The target is a thioredoxin-like protein from Haliotis.

Target sequence: MQMLTTKAGFDQALASSAGLVVVFFTADWSGPCRMMKPEAELMATKYSNVAFFMVNVDENSDTAEKCKIEGLPTFKFYKNGTEVDSLVGASGAGFEDKITHNQ

Starting minibinder sequence: MSEEERKIIVRLIIALFRLIKRDLEQKGNSFLARQFKQAIEYFKGYEGSLDDEQFKEIKKDAKILIEIYKKFLKENQ

Structure prediction before any mutation:
């Protein structure tokens, strides 16, 4: 899963992706984010037609602020550069349900 | 170290983080202040039960956040 380190890289990832894009907003100090990372990597393998990216909110704060990230972990779902869904919290089943619903 | 001693240290970390959050709010860094708020809520989940491995992770996480705060202070001098 690719880490997006700048706002420009985030915008480019959304613009260049043809289908569903999932962005995992994370932080190194967050236990719940550490729990969800292997789940997100499993989903990236399982749904190979979905583009998965990560944003570290402490290293790419411009992106996190623009996306109004107020809790961690947060998953944002995009189609055609537009947010279509979001999930806040560490829920593996909830995460997969959002992927399948928005595919 | 006993479980009670571990809990006391975590309460001290939470108290420190509340002071840091207030300082960040006063200095206009509301985004970083929200990160400290989230960390406080995460650490508070251990006030009921705190084993040695959980305590080790809390110390590691707290150190990361303190270094982020120190970097902010240095850049805003």
């Amino acid at each position: 899963m690719q880490m997006l380190t700048t706002k420009a890289g985030f915008d480019q990832a959304l613009a260049s992706s043809a289908g569903l894009v999932v962005v995992f907003f994370t932080a190194d100090w967050s236990g719940p984010c550490r729990m969800m990372k292997p789940e997100a990597e499993l989903m990236a393998t399982k749904y190979s037609n979905v583009a998965f990216f990560m944003v570290n909110v402490d290293e790419n704060s411009d992106t996190a602020e623009k996306c109004k990230i107020e809790g961690l972990p947060t998953f944002k779902f995009y189609k055609n550069g537009t947010e279509v869904d979001s999930l806040v919290g560490a829920s593996g089943a909830g995460f997969e349900d959002k992927i399948t619903h928005n595919q | 170290m006993s479980e009670e001693e571990r809990k006391i240290i975590v309460r001290l970390i939470i108290a420190l983080f509340r002071l840091i959050k207030r300082d960040l709010e006063q200095k206009g860094n509301s985004f970083l202040a929200r990160q400290f708020k989230q960390a406080i809520e995460y650490f508070k989940g251990y006030e009921g039960s705190l084993d040695d491995e959980q305590f080790k992770e809390i110390k590691k996480d707290a150190k990361i956040l303190i270094e982020i705060y120190k970097k902010f202070l240095k850049e805003n001098q």

The structures here are computed rather than measured, so every effect on binding is a prediction.

The first trial changes the binder's leucine 65 to phenylalanine, which is predicted to be damaging. Leu65, in helix 3, packs against the target's Trp29, and the variant has no reliable bound model. A larger, rigid ring may not fit there. The starting design remains the baseline.

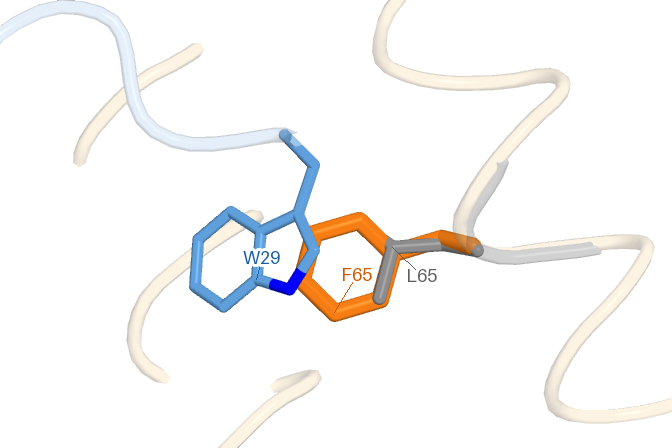
Leucine 65 (gray) to phenylalanine (orange), overlaid on the earlier pose beside the target's Trp29 (blue). Each close-up shows one of several predicted models, with close polar atoms joined by dashes; the text counts only contacts that most of the models share.

Changing phenylalanine 31 to methionine and arginine 34 to alanine is expected to hurt. In the baseline, these helix 2 residues rest on the target, Phe31 on Val57, Ala64 and Glu65, and Arg34 on Glu70. The variant cannot be placed confidently, and either change could be responsible.

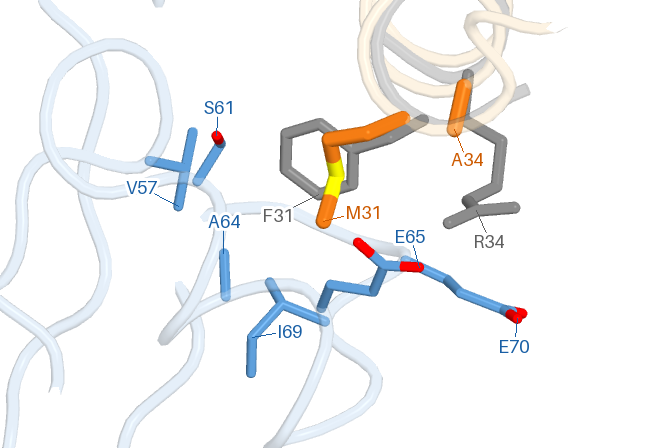
Phenylalanine 31 to methionine and arginine 34 to alanine, with target Val57, Ala64, Glu65 and Glu70.

With tyrosine 42 to glutamate, in helix 2, computed binding goes up sharply. Tyrosine lies against the target's Gly31 and Pro32. Glutamate keeps the Pro32 contact, packs against Ser30, and hydrogen bonds to Ser30 and the Gly31 backbone. A target helix begins here, and the free backbone NH groups at a helix's start often welcome a negative charge. This apparently outweighs the binder's Gln38 losing touch with target Gly71, and the variant becomes the baseline.

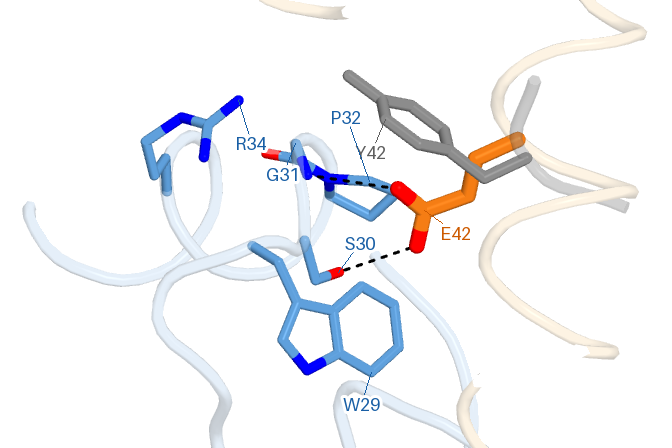
Tyrosine 42 to glutamate, with target Ser30, Gly31 and Pro32.

Alanine 39 to valine, paired with isoleucine 64 to valine, is predicted to be very damaging. Both positions still touch the target's Trp29, and the binder's Gln38 regains target Gly71, but the shorter residue 64 no longer reaches target Asp28. That loss or crowding at 39 could explain the result.

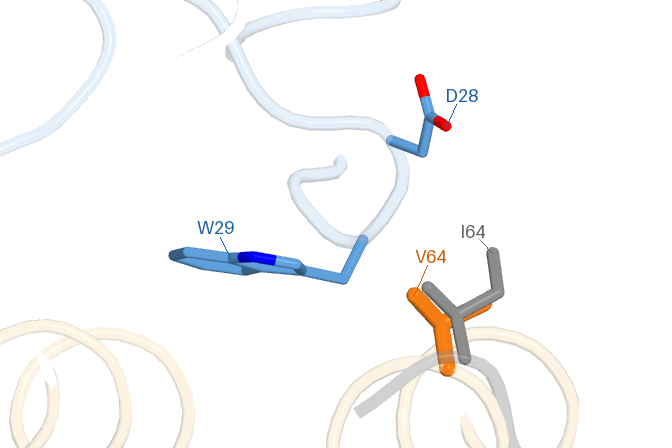
Isoleucine 64 to valine, with target Asp28 and Trp29.

The next trial, phenylalanine 31 to isoleucine with glutamate 57 to glutamine, is expected to hurt badly. It removes a ring that covers the target's Val57, Ser61, Ala64 and Glu65, along with the charge that forms a salt bridge to the target's Arg34. No dependable bound structure emerges, and the two effects cannot be separated.

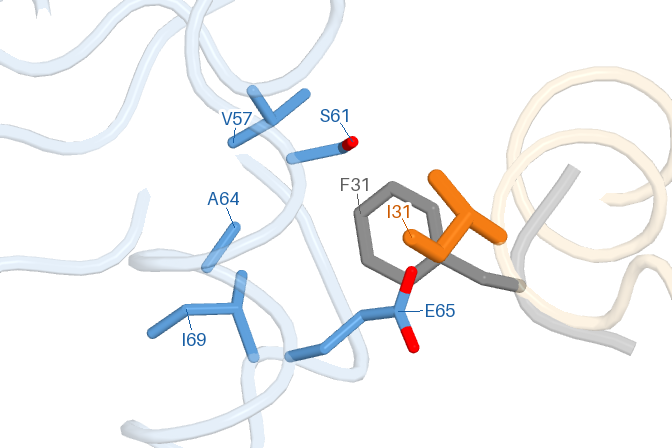
Phenylalanine 31 to isoleucine, overlaid on the earlier pose near target Val57, Ser61, Ala64 and Glu65.

When phenylalanine 31 goes to alanine and glutamate 42 to glycine, computed binding goes down steeply. The binder gives up both its aromatic packing and the side chain that hydrogen bonds to target Ser30 and Gly31, and its placement becomes uncertain. Glycine may also loosen helix 2.

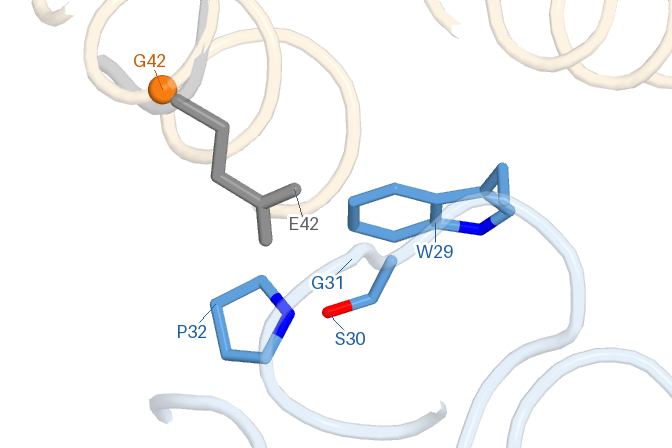
Glutamate 42 to glycine, overlaid on the earlier pose near target Ser30, Gly31 and Pro32.

Combining glutamine 35 to phenylalanine with leucine 65 to phenylalanine is predicted to be highly damaging. Both original residues touch the target's Trp29, and two added rings may crowd it, though the modeled complex is too uncertain to tell. The change at 65 already fared poorly alone, so this says little about 35.

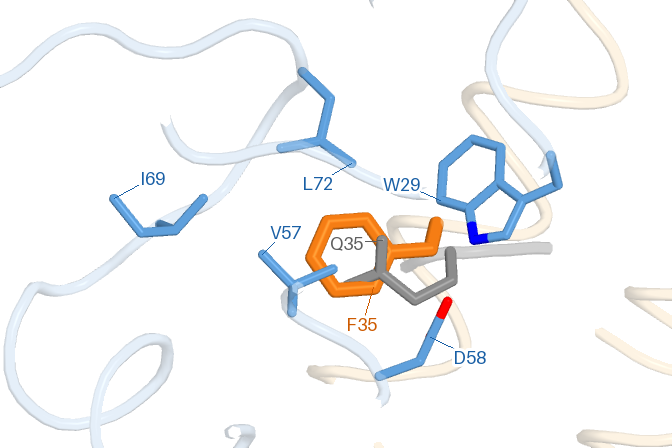
Glutamine 35 to phenylalanine, with target Trp29, Val57 and Asp58.

Glutamate 42 to glutamine is expected to hurt considerably. The amide hydrogen bonds to the target backbone at Trp29 and Gly31, but loses the Ser30 bond and the packing on Ser30 and Pro32. Because the two side chains are nearly the same size, the negative charge probably matters.

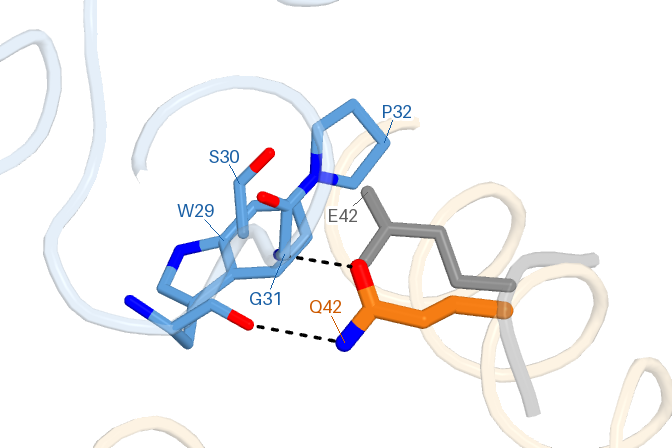
Glutamate 42 to glutamine, with target Trp29, Ser30, Gly31 and Pro32.

Computed binding goes far down with glutamine 38 to lysine. From helix 2, Gln38 nestles against the target's Trp29 and Leu72 and hydrogen bonds to the Leu72 backbone. The variant finds no convincing placement. An amide can both donate and accept hydrogen bonds, whereas lysine only donates and brings a charge that is costly to bury.

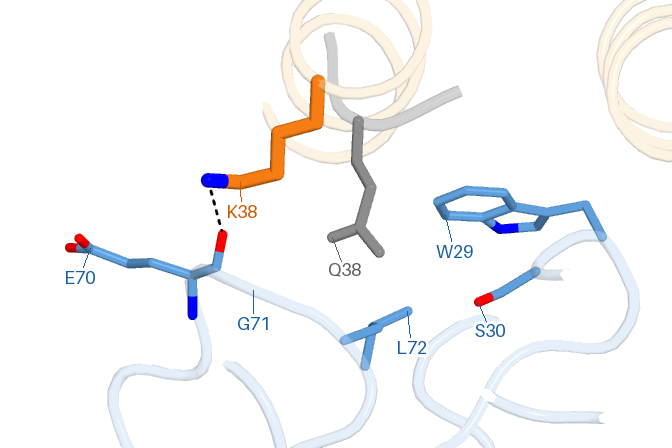
Glutamine 38 to lysine, with target Trp29, Gly71 and Leu72.

Glutamine 35 to leucine, together with aspartate 61 to tryptophan, is predicted to be severely damaging. Both keep touching the target's Trp29, while Leu35 adds target Val57 and Trp61 adds target Asp28. However, binder positions 57 and 61 lose their salt bridges to the target's Arg34, and Glu42 loses its Ser30 hydrogen bond and Pro32 contact. The added packing seems a poor trade for these interactions.

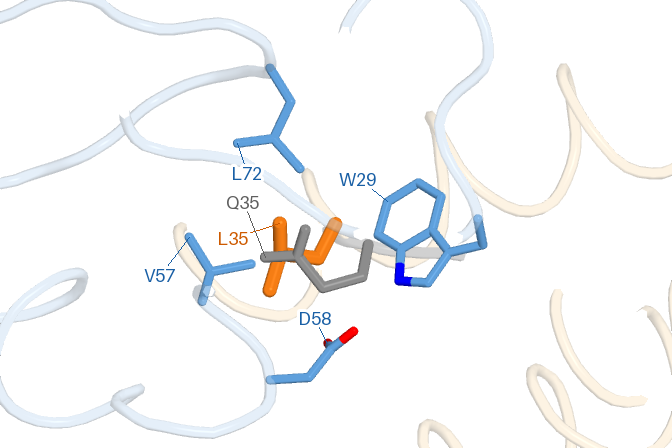
Glutamine 35 to leucine, with target Trp29 and Val57.

Glutamine 35 to asparagine is predicted to be advantageous. The shorter amide stays against the target's Trp29 and gains a hydrogen bond to target Asp58, perhaps because it fits this partly polar spot more neatly. Asn35 joins Glu42 in the baseline.

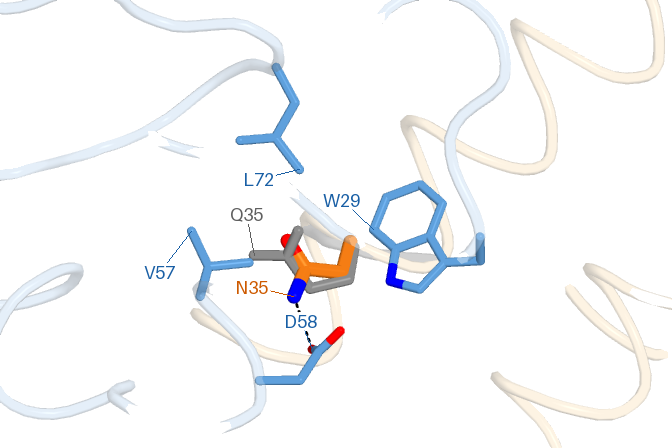
Glutamine 35 to asparagine, with target Trp29 and Asp58.

Changing the binder's arginine 34 to lysine is predicted to be tolerated, with about the same outcome as the baseline. Arginine packs against the target's Glu70, while lysine forms a salt bridge with it. Either long, positive side chain seems to suit this acidic neighbor, and the baseline keeps arginine.

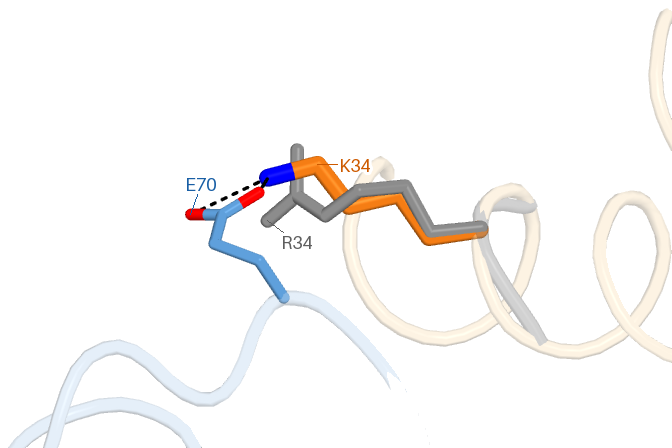
Arginine 34 to lysine, with target Glu70.

For glutamate 57 to phenylalanine, in helix 3, computed binding goes down markedly. The ring lies against the target's Arg34 but cannot form the salt bridge that glutamate makes, suggesting that this arginine needs an opposite charge more than a surface to touch.

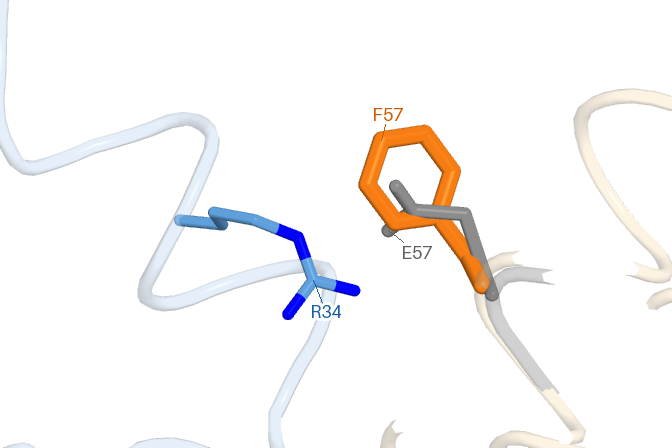
Glutamate 57 to phenylalanine, with target Arg34.

Shortening glutamate 42 to aspartate is expected to hurt greatly. Aspartate keeps the charge but touches only the target's Pro32, with no hydrogen bonds to Ser30 or Gly31. The binder's Gln38 also stops packing on target Leu72. Taken with the glutamine result, this suggests that position 42 needs both charge and reach.

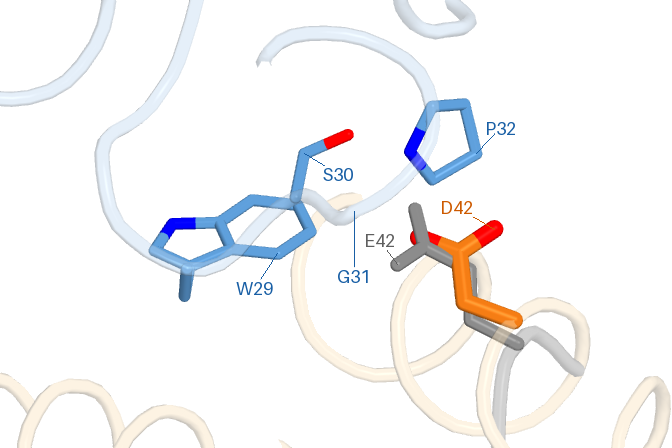
Glutamate 42 to aspartate, with target Ser30, Gly31 and Pro32.

Aspartate 61 to leucine, in helix 3, is predicted to be strongly damaging. Leucine packs against the target's Trp29 and Arg34, but the salt bridge to that arginine is gone. As at position 57, nonpolar contact appears unable to replace the charge pair.

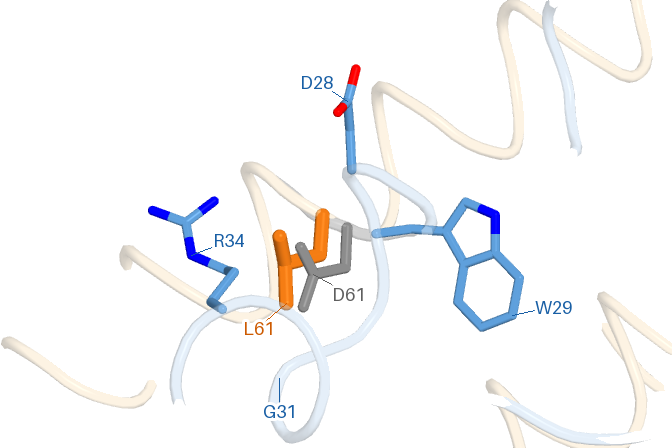
Aspartate 61 to leucine, with target Trp29 and Arg34.

Computed binding stays about level with isoleucine 8 to glycine. Neither residue makes lasting contact with the target from this position in helix 1, which probably explains the indifference. The baseline keeps Ile8.

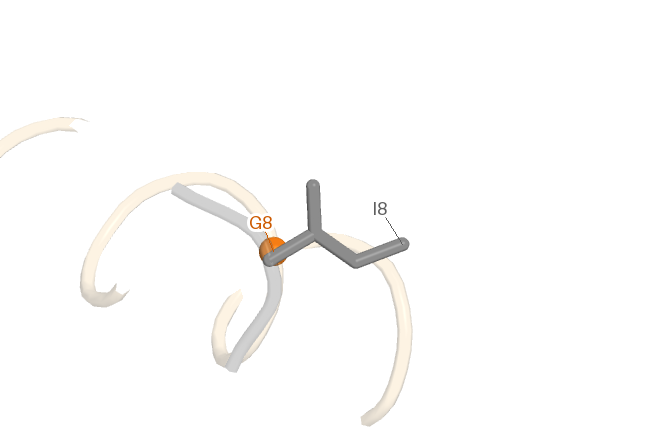
Isoleucine 8 to glycine, with no target residue close enough to draw.

Returning glutamate 42 to tyrosine sends computed binding down sharply. The ring touches only the target's Pro32, and the hydrogen bonds to Ser30 and Gly31 disappear. The preference for glutamate therefore holds with Asn35 present too.

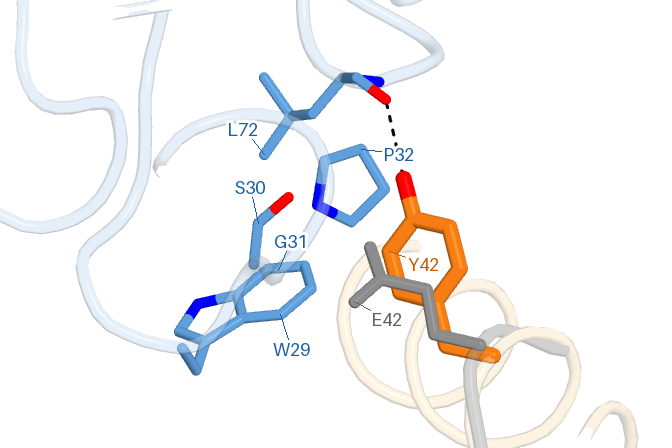
Glutamate 42 to tyrosine, with target Ser30, Gly31 and Pro32.

Leucine 24 to isoleucine, made with glutamate 53 to aspartate, is expected to help. These positions, in helices 1 and 3, have no persistent target contact before or after, and the binder's Asn35 even loses its hydrogen bond to target Asp58. The contacts do not explain the gain, and neither change can be credited alone. Both enter the baseline.

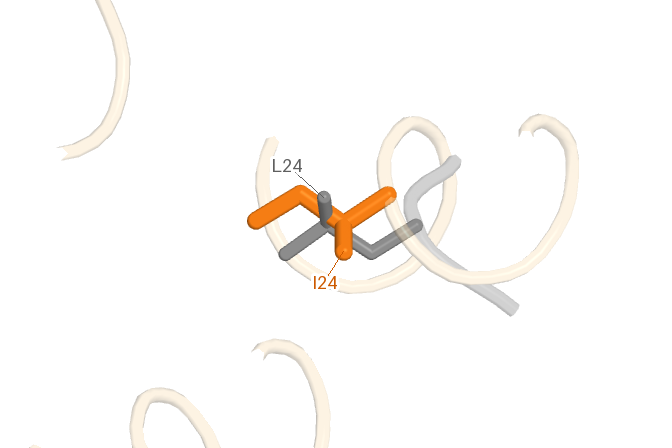
Leucine 24 to isoleucine, with no target residue close enough to draw.

Aspartate 61 to valine with isoleucine 68 to histidine is predicted to be very damaging, and the baseline stands. The pair removes a salt bridge to the target's Arg34 and replaces the side chain resting on target Asp58, leaving no trustworthy bound model. Losing the charge at 61 fits the earlier results, but histidine may contribute.

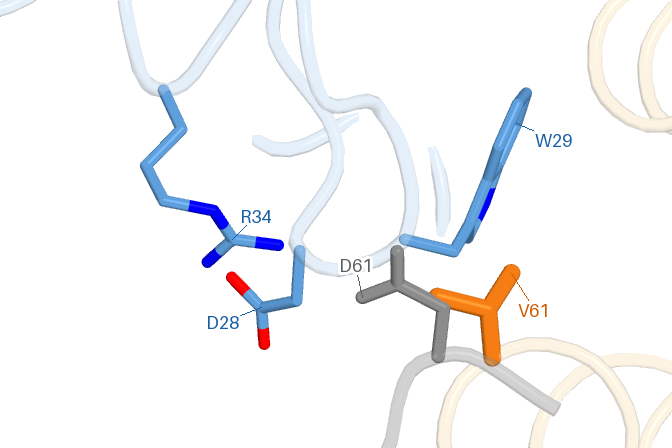
Aspartate 61 to valine, with target Asp28, Trp29 and Arg34.

The best design carries leucine 24 to isoleucine, glutamine 35 to asparagine, tyrosine 42 to glutamate and glutamate 53 to aspartate. It has a confidently modeled interface and is predicted to bind far better than the starting design.

Final sequence: MSEEERKIIVRLIIALFRLIKRDIEQKGNSFLARNFKQAIEEFKGYEGSLDDDQFKEIKKDAKILIEIYKKFLKENQ

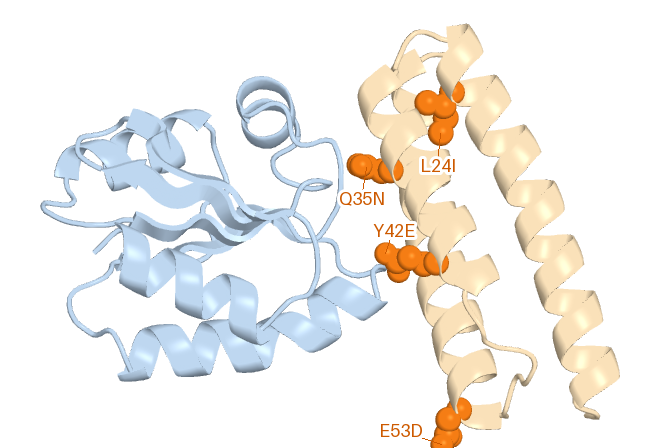
The final complex, with the target pale blue, the binder pale orange and the changed side chains as orange spheres.

Against this target, the predictions favor well-placed acidic side chains on the binder: Glu42 reaching the target's Ser30 and Gly31 backbone, and Glu57 and Asp61 pairing with the target's Arg34. They also favor a close fit around the target's Trp29, supplied by the binder's Asn35, Gln38, Ala39, Asp61, Ile64 and Leu65, with Gln38 also hydrogen bonding to the target's Leu72 backbone. Either arginine or lysine serves at binder position 34, beside target Glu70. The binder's Phe31, on the target patch around Val57 and Ala64, and Ile68, on target Asp58, look worth keeping, although they were only changed alongside other residues.

The predictions argue against a shorter or neutral residue at binder position 42, nonpolar replacements at 57 or 61, lysine at 38 and phenylalanine at 65. Above all, they disfavor giving up a charged interaction for extra packing.